The target was the ribonuclease P protein component from Mycoplasmopsis synoviae.

Target sequence: MKKQYRLRKNWEFDLVLKNKKFIANKYVIVYYKKASAFKVGITVPKKFANSVGRNYHKRQMKAIVHKMNLYNYPYEMVIIIRKNFINCNFLTKVIEIEKIFTQFKQQNEKIK

Starting minibinder: QMTQEEYLVIYRLARASGDNPDHEVELYLILLVGGLEYVAAHAPESVRREARRLYRRANRLYLQWEEGEATPAQVLAAATDFVNYMLEVFRAQ

Predicted complex (target, then binder):
């Protein structure tokens, strides 16, 4: 994922989390904040996987974010991976993540 | 856990993604990390060492690509070396 689309500093993550707006299902929690440009941070809790496993699931989420063409959205997001995401195959991940982001778009398109 | 079957599913998706090079790069990175996870669980140290060597080269180019210092083609060439090695590992079981 290109550097311009990533939340990198701890304070960038904290700003999104402190906004306290989120949508969630059994696969992910997505915190979000309106912003001038798209950025995303992806977190896999250490309790769910070792460092290799966390990197693997993070890479899968990065590919899904790219597939959904979110890079034009005026939001900063923190995506927190949940256990059910860890425990399913990649194609299931794609389907279920696309579902929650469809919900996000519907919920937030009423605001525009 | 990465299985051989899931690895091959993602590989076929990556091979079908040439019209979107940035997406293709991200899919190949899944194959790099998943391949390391696989060999850590299923392969002798000599295989793990070679997989790590090929991974480091491809990952270095991926990091350069993230900074705008390498092309998708450069990343994919190095990542393909890793994936070809993994296909040999799968055939040898």
């Amino acid at each position: 994922m290109k550097k311009q689309y990533r939340l990198r500093k701890n304070w960038e993550f904290d700003l999104v989390l402190k906004n306290k707006k989120f949508i969630a299902n059994k696969y992910v929690i997505v915190y979000y904040k309106k912003a001038s440009a798209f950025k995303v941070g992806i977190t896999v809790p250490k309790k769910f996987a070792n460092s290799v496993g966390r990197n693997y699931h993070k890479r899968q989420m990065k590919a899904i974010v790219h597939k959904m063409n979110l890079y034009n959205y005026p939001y900063e997001m923190v995506i927190i991976i949940r256990k059910n995401f860890i425990n399913c195959n990649f194609l299931t991940k794609v389907i279920e993540i696309e579902k929650i982001f469809t919900q996000f778009k519907q919920q937030n398109e009423k605001i525009k | 856990q990465m299985t051989q079957e899931e690895y091959l599913v993602i590989y076929r998706l990556a091979r079908a993604s040439g019209d979107n090079p940035d997406h293709e790069v991200e899919l190949y990175l899944i194959l790099l990390v998943g391949g390391l996870e696989y060999v850590a669980a299923h392969a002798p140290e000599s295989v793990r060492r070679e997989a790590r060597r090929l991974y480091r080269r491809a990952n270095r180019l991926y990091l350069q690509w993230e900074e705008g210092e390498a092309t998708p083609a450069q990343v994919l060439a190095a990542a393909t070396d890793f994936v070809n090695y993994m296909l040999e590992v799968f055939r040898a079981q």

All structures and effects on binding were predicted by computation, not measured.

Step 1 was M2V, in the loop ahead of the binder's first helix, where methionine lay against target Y56. The swap was predicted to stabilize the complex greatly. V2 still met Y56 and gained no other partner, so the contacts did not explain the size of the gain. A short, branched side chain may have covered the ring with less loss of freedom than flexible methionine. The variant became the parent, the best design so far and the base for the next swap.

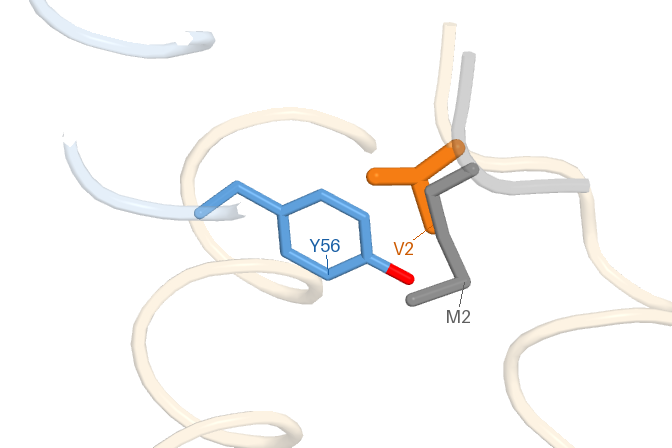
M2V beside target Y56, with the old side chain in gray, the new one in orange and the target in blue. Throughout, dashed lines are the polar contacts of just the one model drawn; some don't hold up in repeat predictions, and the text doesn't count them.

Step 2 made H23Y in helix 2, where histidine touched target A63 and K67 and hydrogen-bonded to the A63 backbone. Given H23Y, the binder was expected to bind the target better. Y23 gave up that bond but rested against target A63, H66 and K67, with a backbone hydrogen bond to H66, while binder L13 lost touch with target L91. The larger ring probably covered this stretch of target helix more fully. H23Y was carried forward.

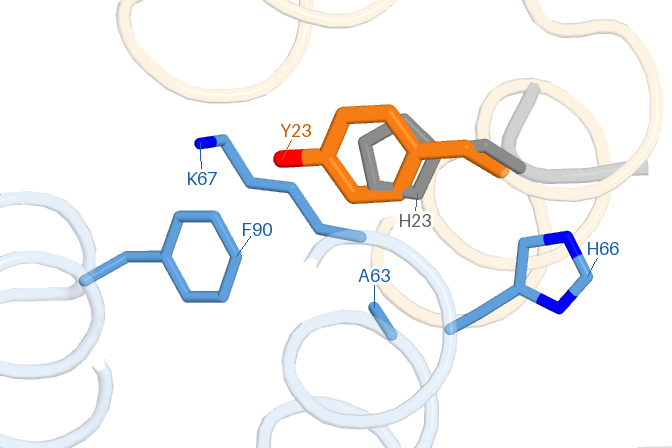
H23Y with target A63, H66, K67 and F90.

Step 3 was N20D, in the loop before helix 2, where asparagine only grazed target H66. With N20D, the modelled association improved. D20 sat against H66 and hydrogen-bonded to it, and binder W65 and E66 gained backbone hydrogen bonds to target K2 and K3, respectively. A carboxylate was plausibly a better partner for histidine than a neutral amide of similar size. The swap was kept, making the parent M2V/N20D/H23Y.

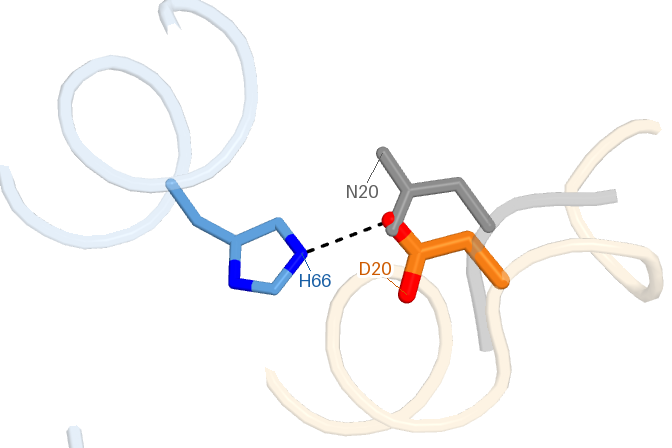
N20D beside target H66.

Step 4 tried V33D in helix 2, where valine leaned on target N55 and Y56. The predicted stability of the complex was about unchanged. D33 kept both neighbors, hydrogen-bonded to N55 and the Y56 backbone, and formed a salt bridge with target R59. That arginine also bonded to binder Y55 and N59 but left binder Y62. This exchange of partners, together with the cost of stripping water from aspartate, may have cancelled any gain. The parent stayed.

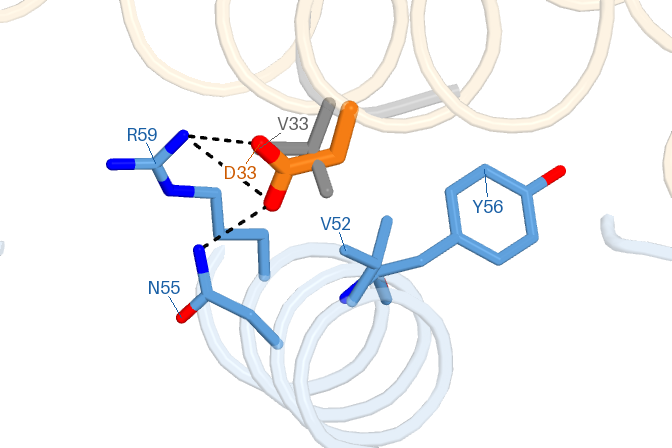
V33D among target V52, N55, Y56 and R59.

Step 5 was E6N in helix 1, where glutamate touched target N89 and hydrogen-bonded to the backbone of target F90. Given E6N, the binder was expected to bind about as well as the parent. The shorter N6 lost both contacts and only brushed target Y56, suggesting that the glutamate's interactions had been worth little overall. The swap was not kept.

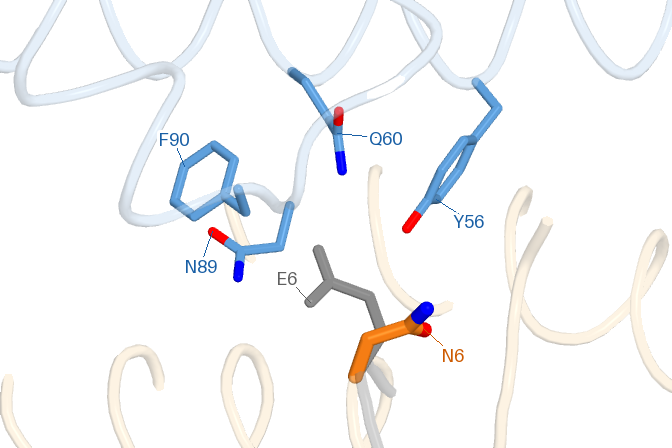
E6N with target Y56, Q60, N89 and F90.

Step 6 made L27F in helix 2, where leucine was one of several binder side chains around target F90. With L27F, the computed association deteriorated. F27 still met F90, so no lost contact accounted for the result. The bulkier, stiffer ring may have fitted poorly in a space shared with binder I10, L13 and I30. Leucine was retained.

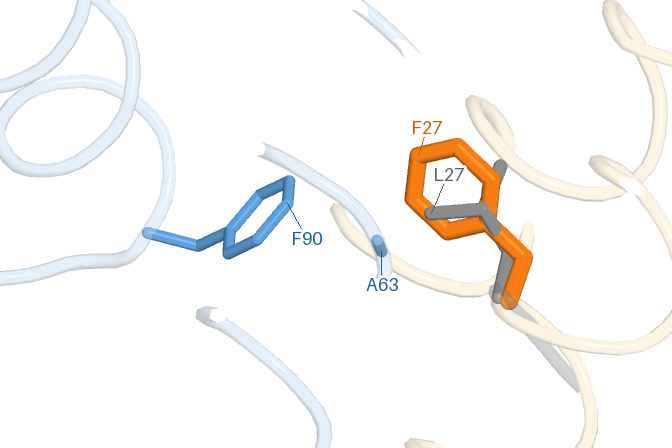
L27F with target A63 and F90.

Step 7 was W65I in helix 3, where tryptophan lay across target M1 and K2 and had a backbone hydrogen bond to K2. The swap was predicted to destabilize the complex. I65 made no lasting contact with the target. Binder D20 also lost its hold on target H66, and binder Y62 its hydrogen bond to target R59. Isoleucine apparently lacked the reach and broad surface with which the indole held the target's N-terminus. The swap was dropped.

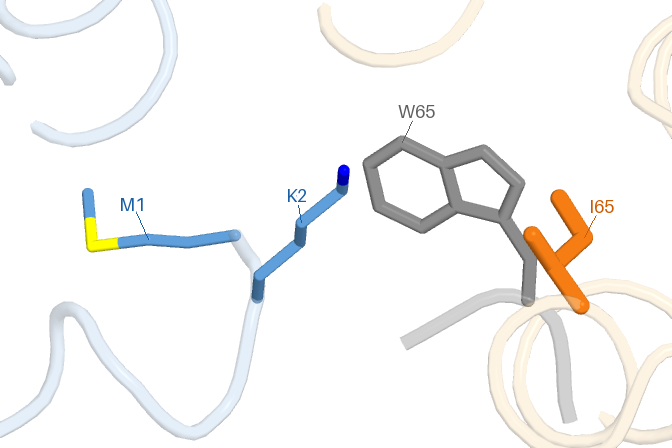
W65I beside target M1 and K2.

Step 8 tried Q1S at the binder's first residue, which had no steady partner on the target. Given Q1S, the binder was expected to bind much as before. Serine found no partner either, consistent with a loose chain end that contributed little. The parent was unchanged.

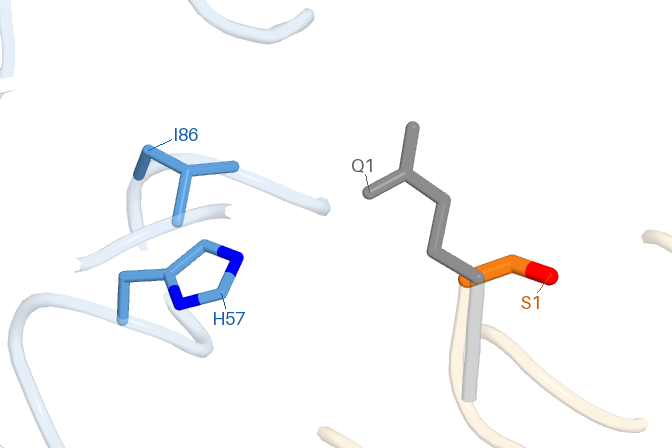
Q1S with target H57 and I86.

Step 9 was D22I, early in helix 2, where aspartate made only glancing contact with target H66. With D22I, the modelled association weakened. I22 settled against H66, but binder D20 no longer did, binder W65 came off target M1, and binder E66 lost its backbone pairing with target K3. The new hydrophobic contact seemed to come at the expense of more useful ones. Aspartate stayed.

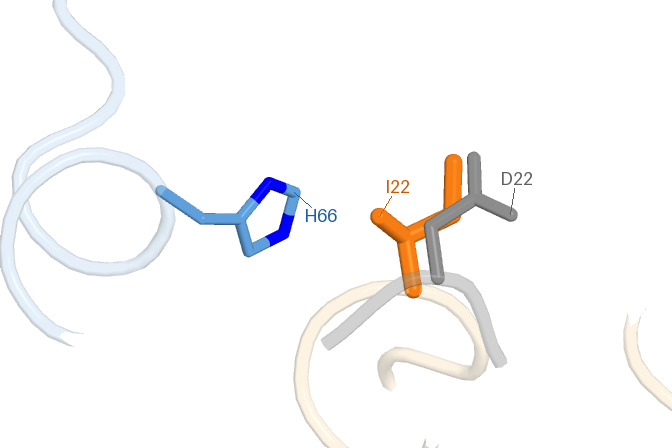
D22I beside target H66.

Step 10 made E26R in helix 2, where glutamate touched target A63 and hydrogen-bonded to the backbone of target M1. The charge reversal was predicted to leave the complex about as stable. R26 lay against target K62 and A63 without the M1 bond. Among other shifts, binder Y62 lost its hydrogen bonds to target M1 and R59, while binder D22 gained a salt bridge with target K2. Losses and gains probably balanced, and the swap was not adopted.

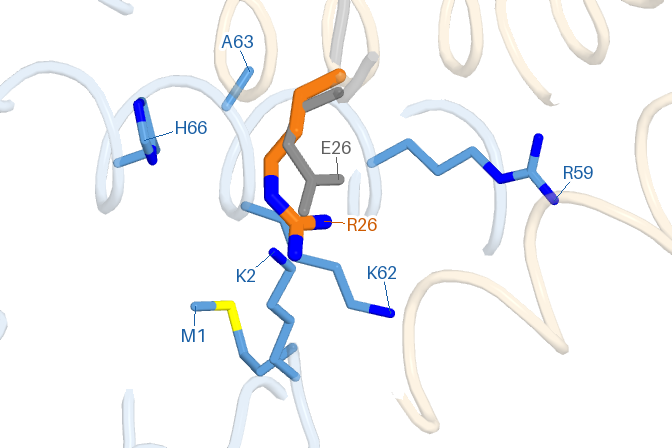
E26R among target M1, K2, R59, K62, A63 and H66.

Step 11 returned to the valine resting on target N55 and Y56, this time with V33R. Given V33R, the binder was expected to bind the target worse. R33 kept both contacts and even added a hydrogen bond to N55. Since aspartate had been tolerated here, the likely trouble was arginine's bulk or its positive charge near target R59. Valine was retained.

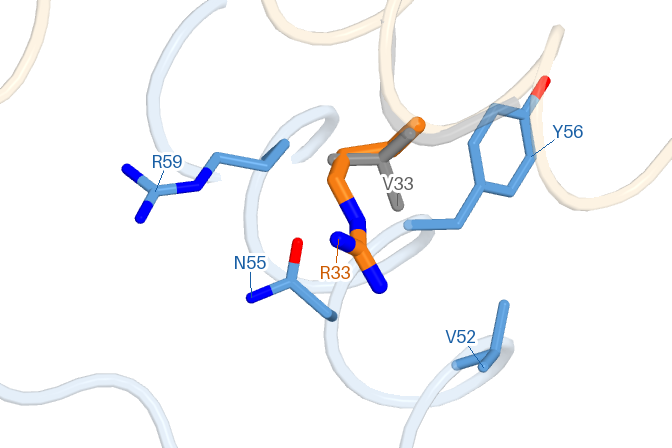
V33R among target V52, N55, Y56 and R59.

Step 12 was Y62F in helix 3, where tyrosine lay against target R59 and hydrogen-bonded to both R59 and the backbone of target M1. With Y62F, the predicted association roughly held. Lacking the hydroxyl, F62 had no steady target contact. However, binder E66 formed a salt bridge with R59, binder D22 formed one with target K2, and binder E26 moved against M1. These acidic residues may have made up the loss. The parent stayed.

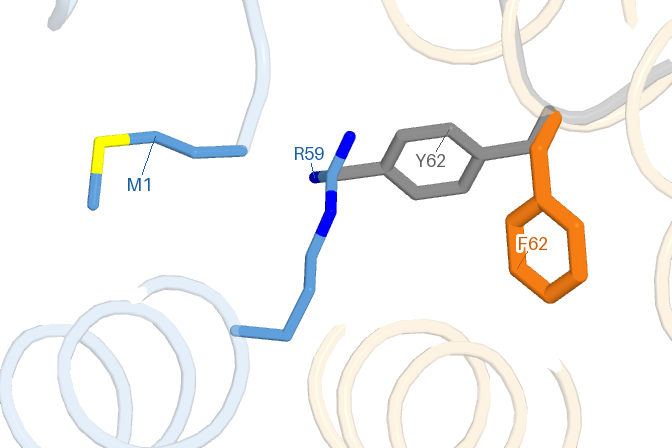
Y62F with target M1 and R59.

Step 13 tried V9A in helix 1, where valine touched target L91. The computed stability of the complex was essentially unchanged. Alanine no longer reached the target, which suggested that this small hydrophobic contact bore little of the load. The swap was not carried forward.

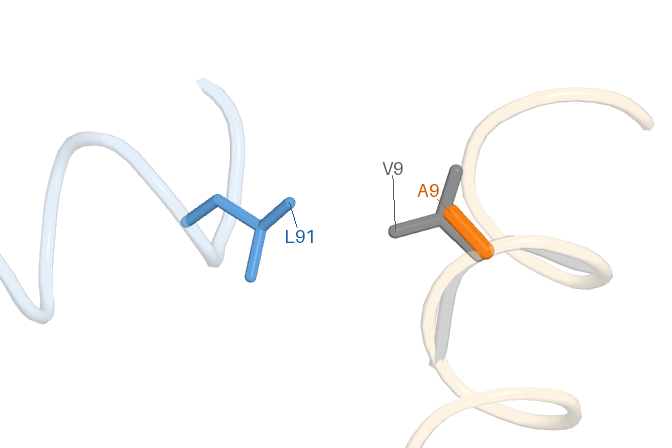
V9A beside target L91.

Step 14 was E67Q in helix 3, where glutamate formed a salt bridge with target K3. Given E67Q, the binder was expected to bind about the same. The neutral Q67 only skimmed K3. Salt bridges at an interface edge compete with water and often add little, as may have been the case here. Glutamate stayed.

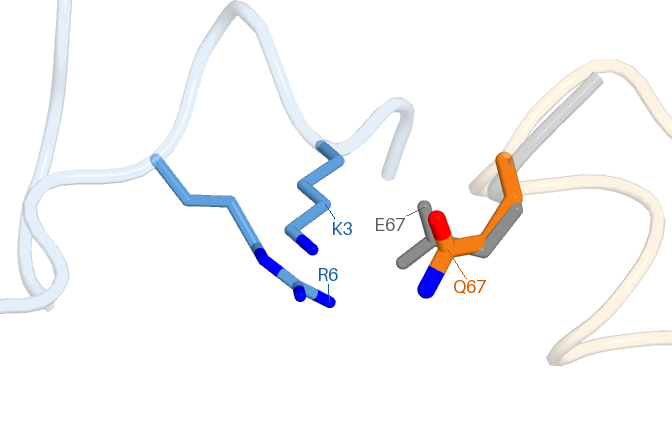
E67Q with target K3 and R6.

Step 15 made E6A, again replacing the glutamate that met target N89 and the F90 backbone. With E6A, the modelled association held at about the parent's level. A6 had no lasting contact with the target. Together with E6N, this implied that the interface did not depend on this side chain. The parent was kept.

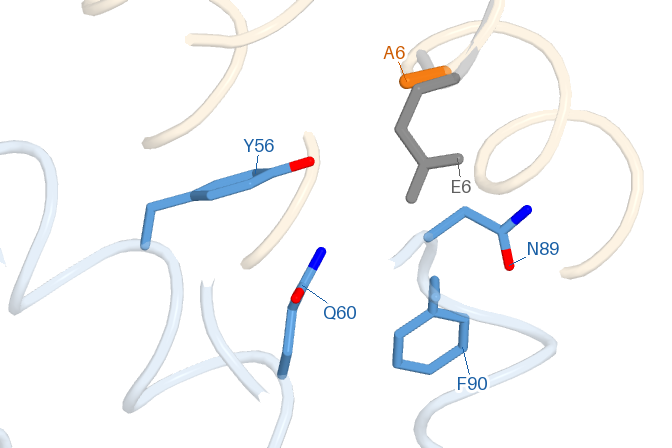
E6A with target Y56, Q60, N89 and F90.

Step 16 was Y23I, at the helix 2 tyrosine that spanned target A63, H66 and K67. The predicted outcome was a less stable complex. I23 touched A63 and H66 but not K67, and binder D20 no longer lay against H66. As tyrosine had also outranked histidine, a long, flat ring seemed to suit this surface in a way that hydrophobicity alone could not. Tyrosine was retained.

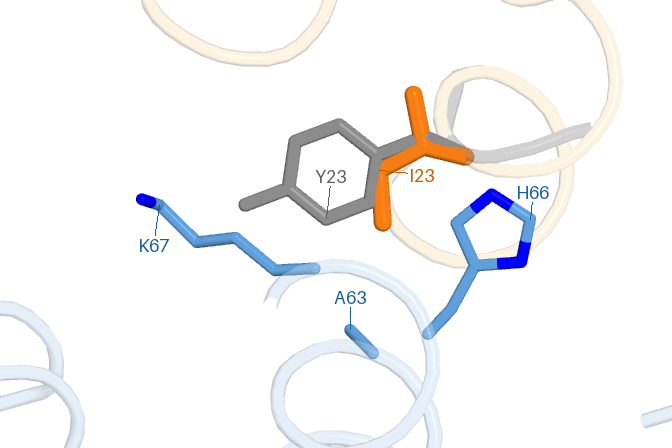
Y23I with target A63, H66 and K67.

Step 17 tried E67W, at the helix 3 glutamate paired with target K3. Given E67W, the binder was expected to bind about as well as the parent. W67 traded the salt bridge for contact with target K3 and R8. An indole can lie along lysine and arginine side chains, but with glutamine also tolerated, the position was probably just permissive. The swap was not kept.

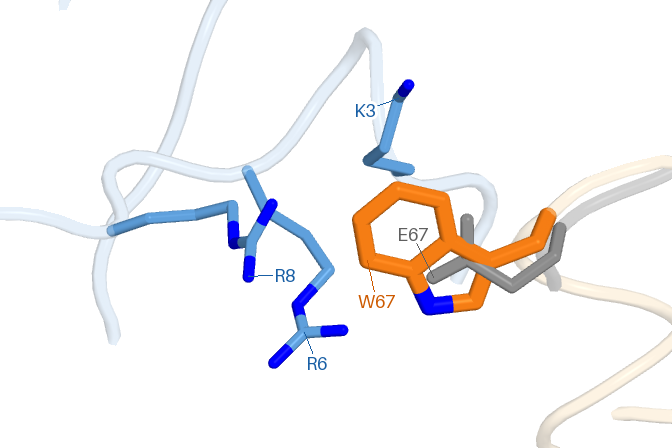
E67W with target K3, R6 and R8.

The best design overall was M2V/N20D/H23Y, which ranked far above the start and had a confidently predicted interface.

Final minibinder: QVTQEEYLVIYRLARASGDDPDYEVELYLILLVGGLEYVAAHAPESVRREARRLYRRANRLYLQWEEGEATPAQVLAAATDFVNYMLEVFRAQ

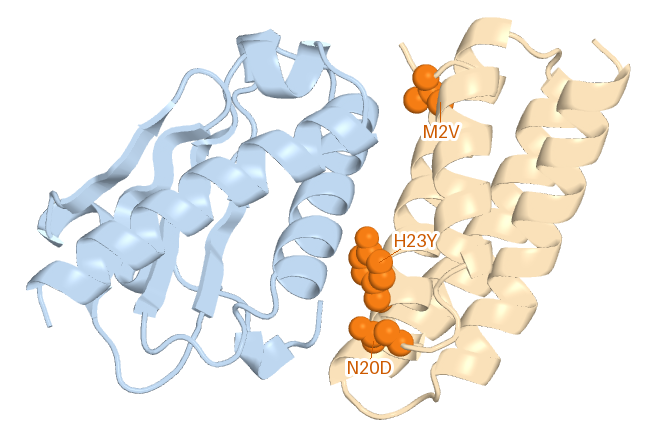
The whole final complex, with the target in pale blue, the binder in pale orange and the side chains changed by M2V/N20D/H23Y as orange spheres.

Against this target, the predictions favored a compact valine at binder position 2 against target Y56, an aspartate at 20 to hydrogen-bond with target H66, and a tyrosine at 23 across target A63, H66 and K67. They also favored leucine at 27 beside target F90 and a broad tryptophan at 65 over target M1 and K2. Binder I10, L13 and I30 completed the hydrophobic cluster around F90, though none was varied. Binder positions 1, 6, 9, 26, 62 and 67 tolerated the swaps tried, even where hydrogen bonds or a salt bridge were lost, and position 33 accepted valine or aspartate.

The predictions disfavored isoleucine in place of the binder's rings at 23 and 65 or its aspartate at 22, a bulkier phenylalanine at 27, and arginine at 33 near target R59. On the whole they favored side chains that suited the local shape and charge of the target, and an added contact alone was no assurance of better predicted binding.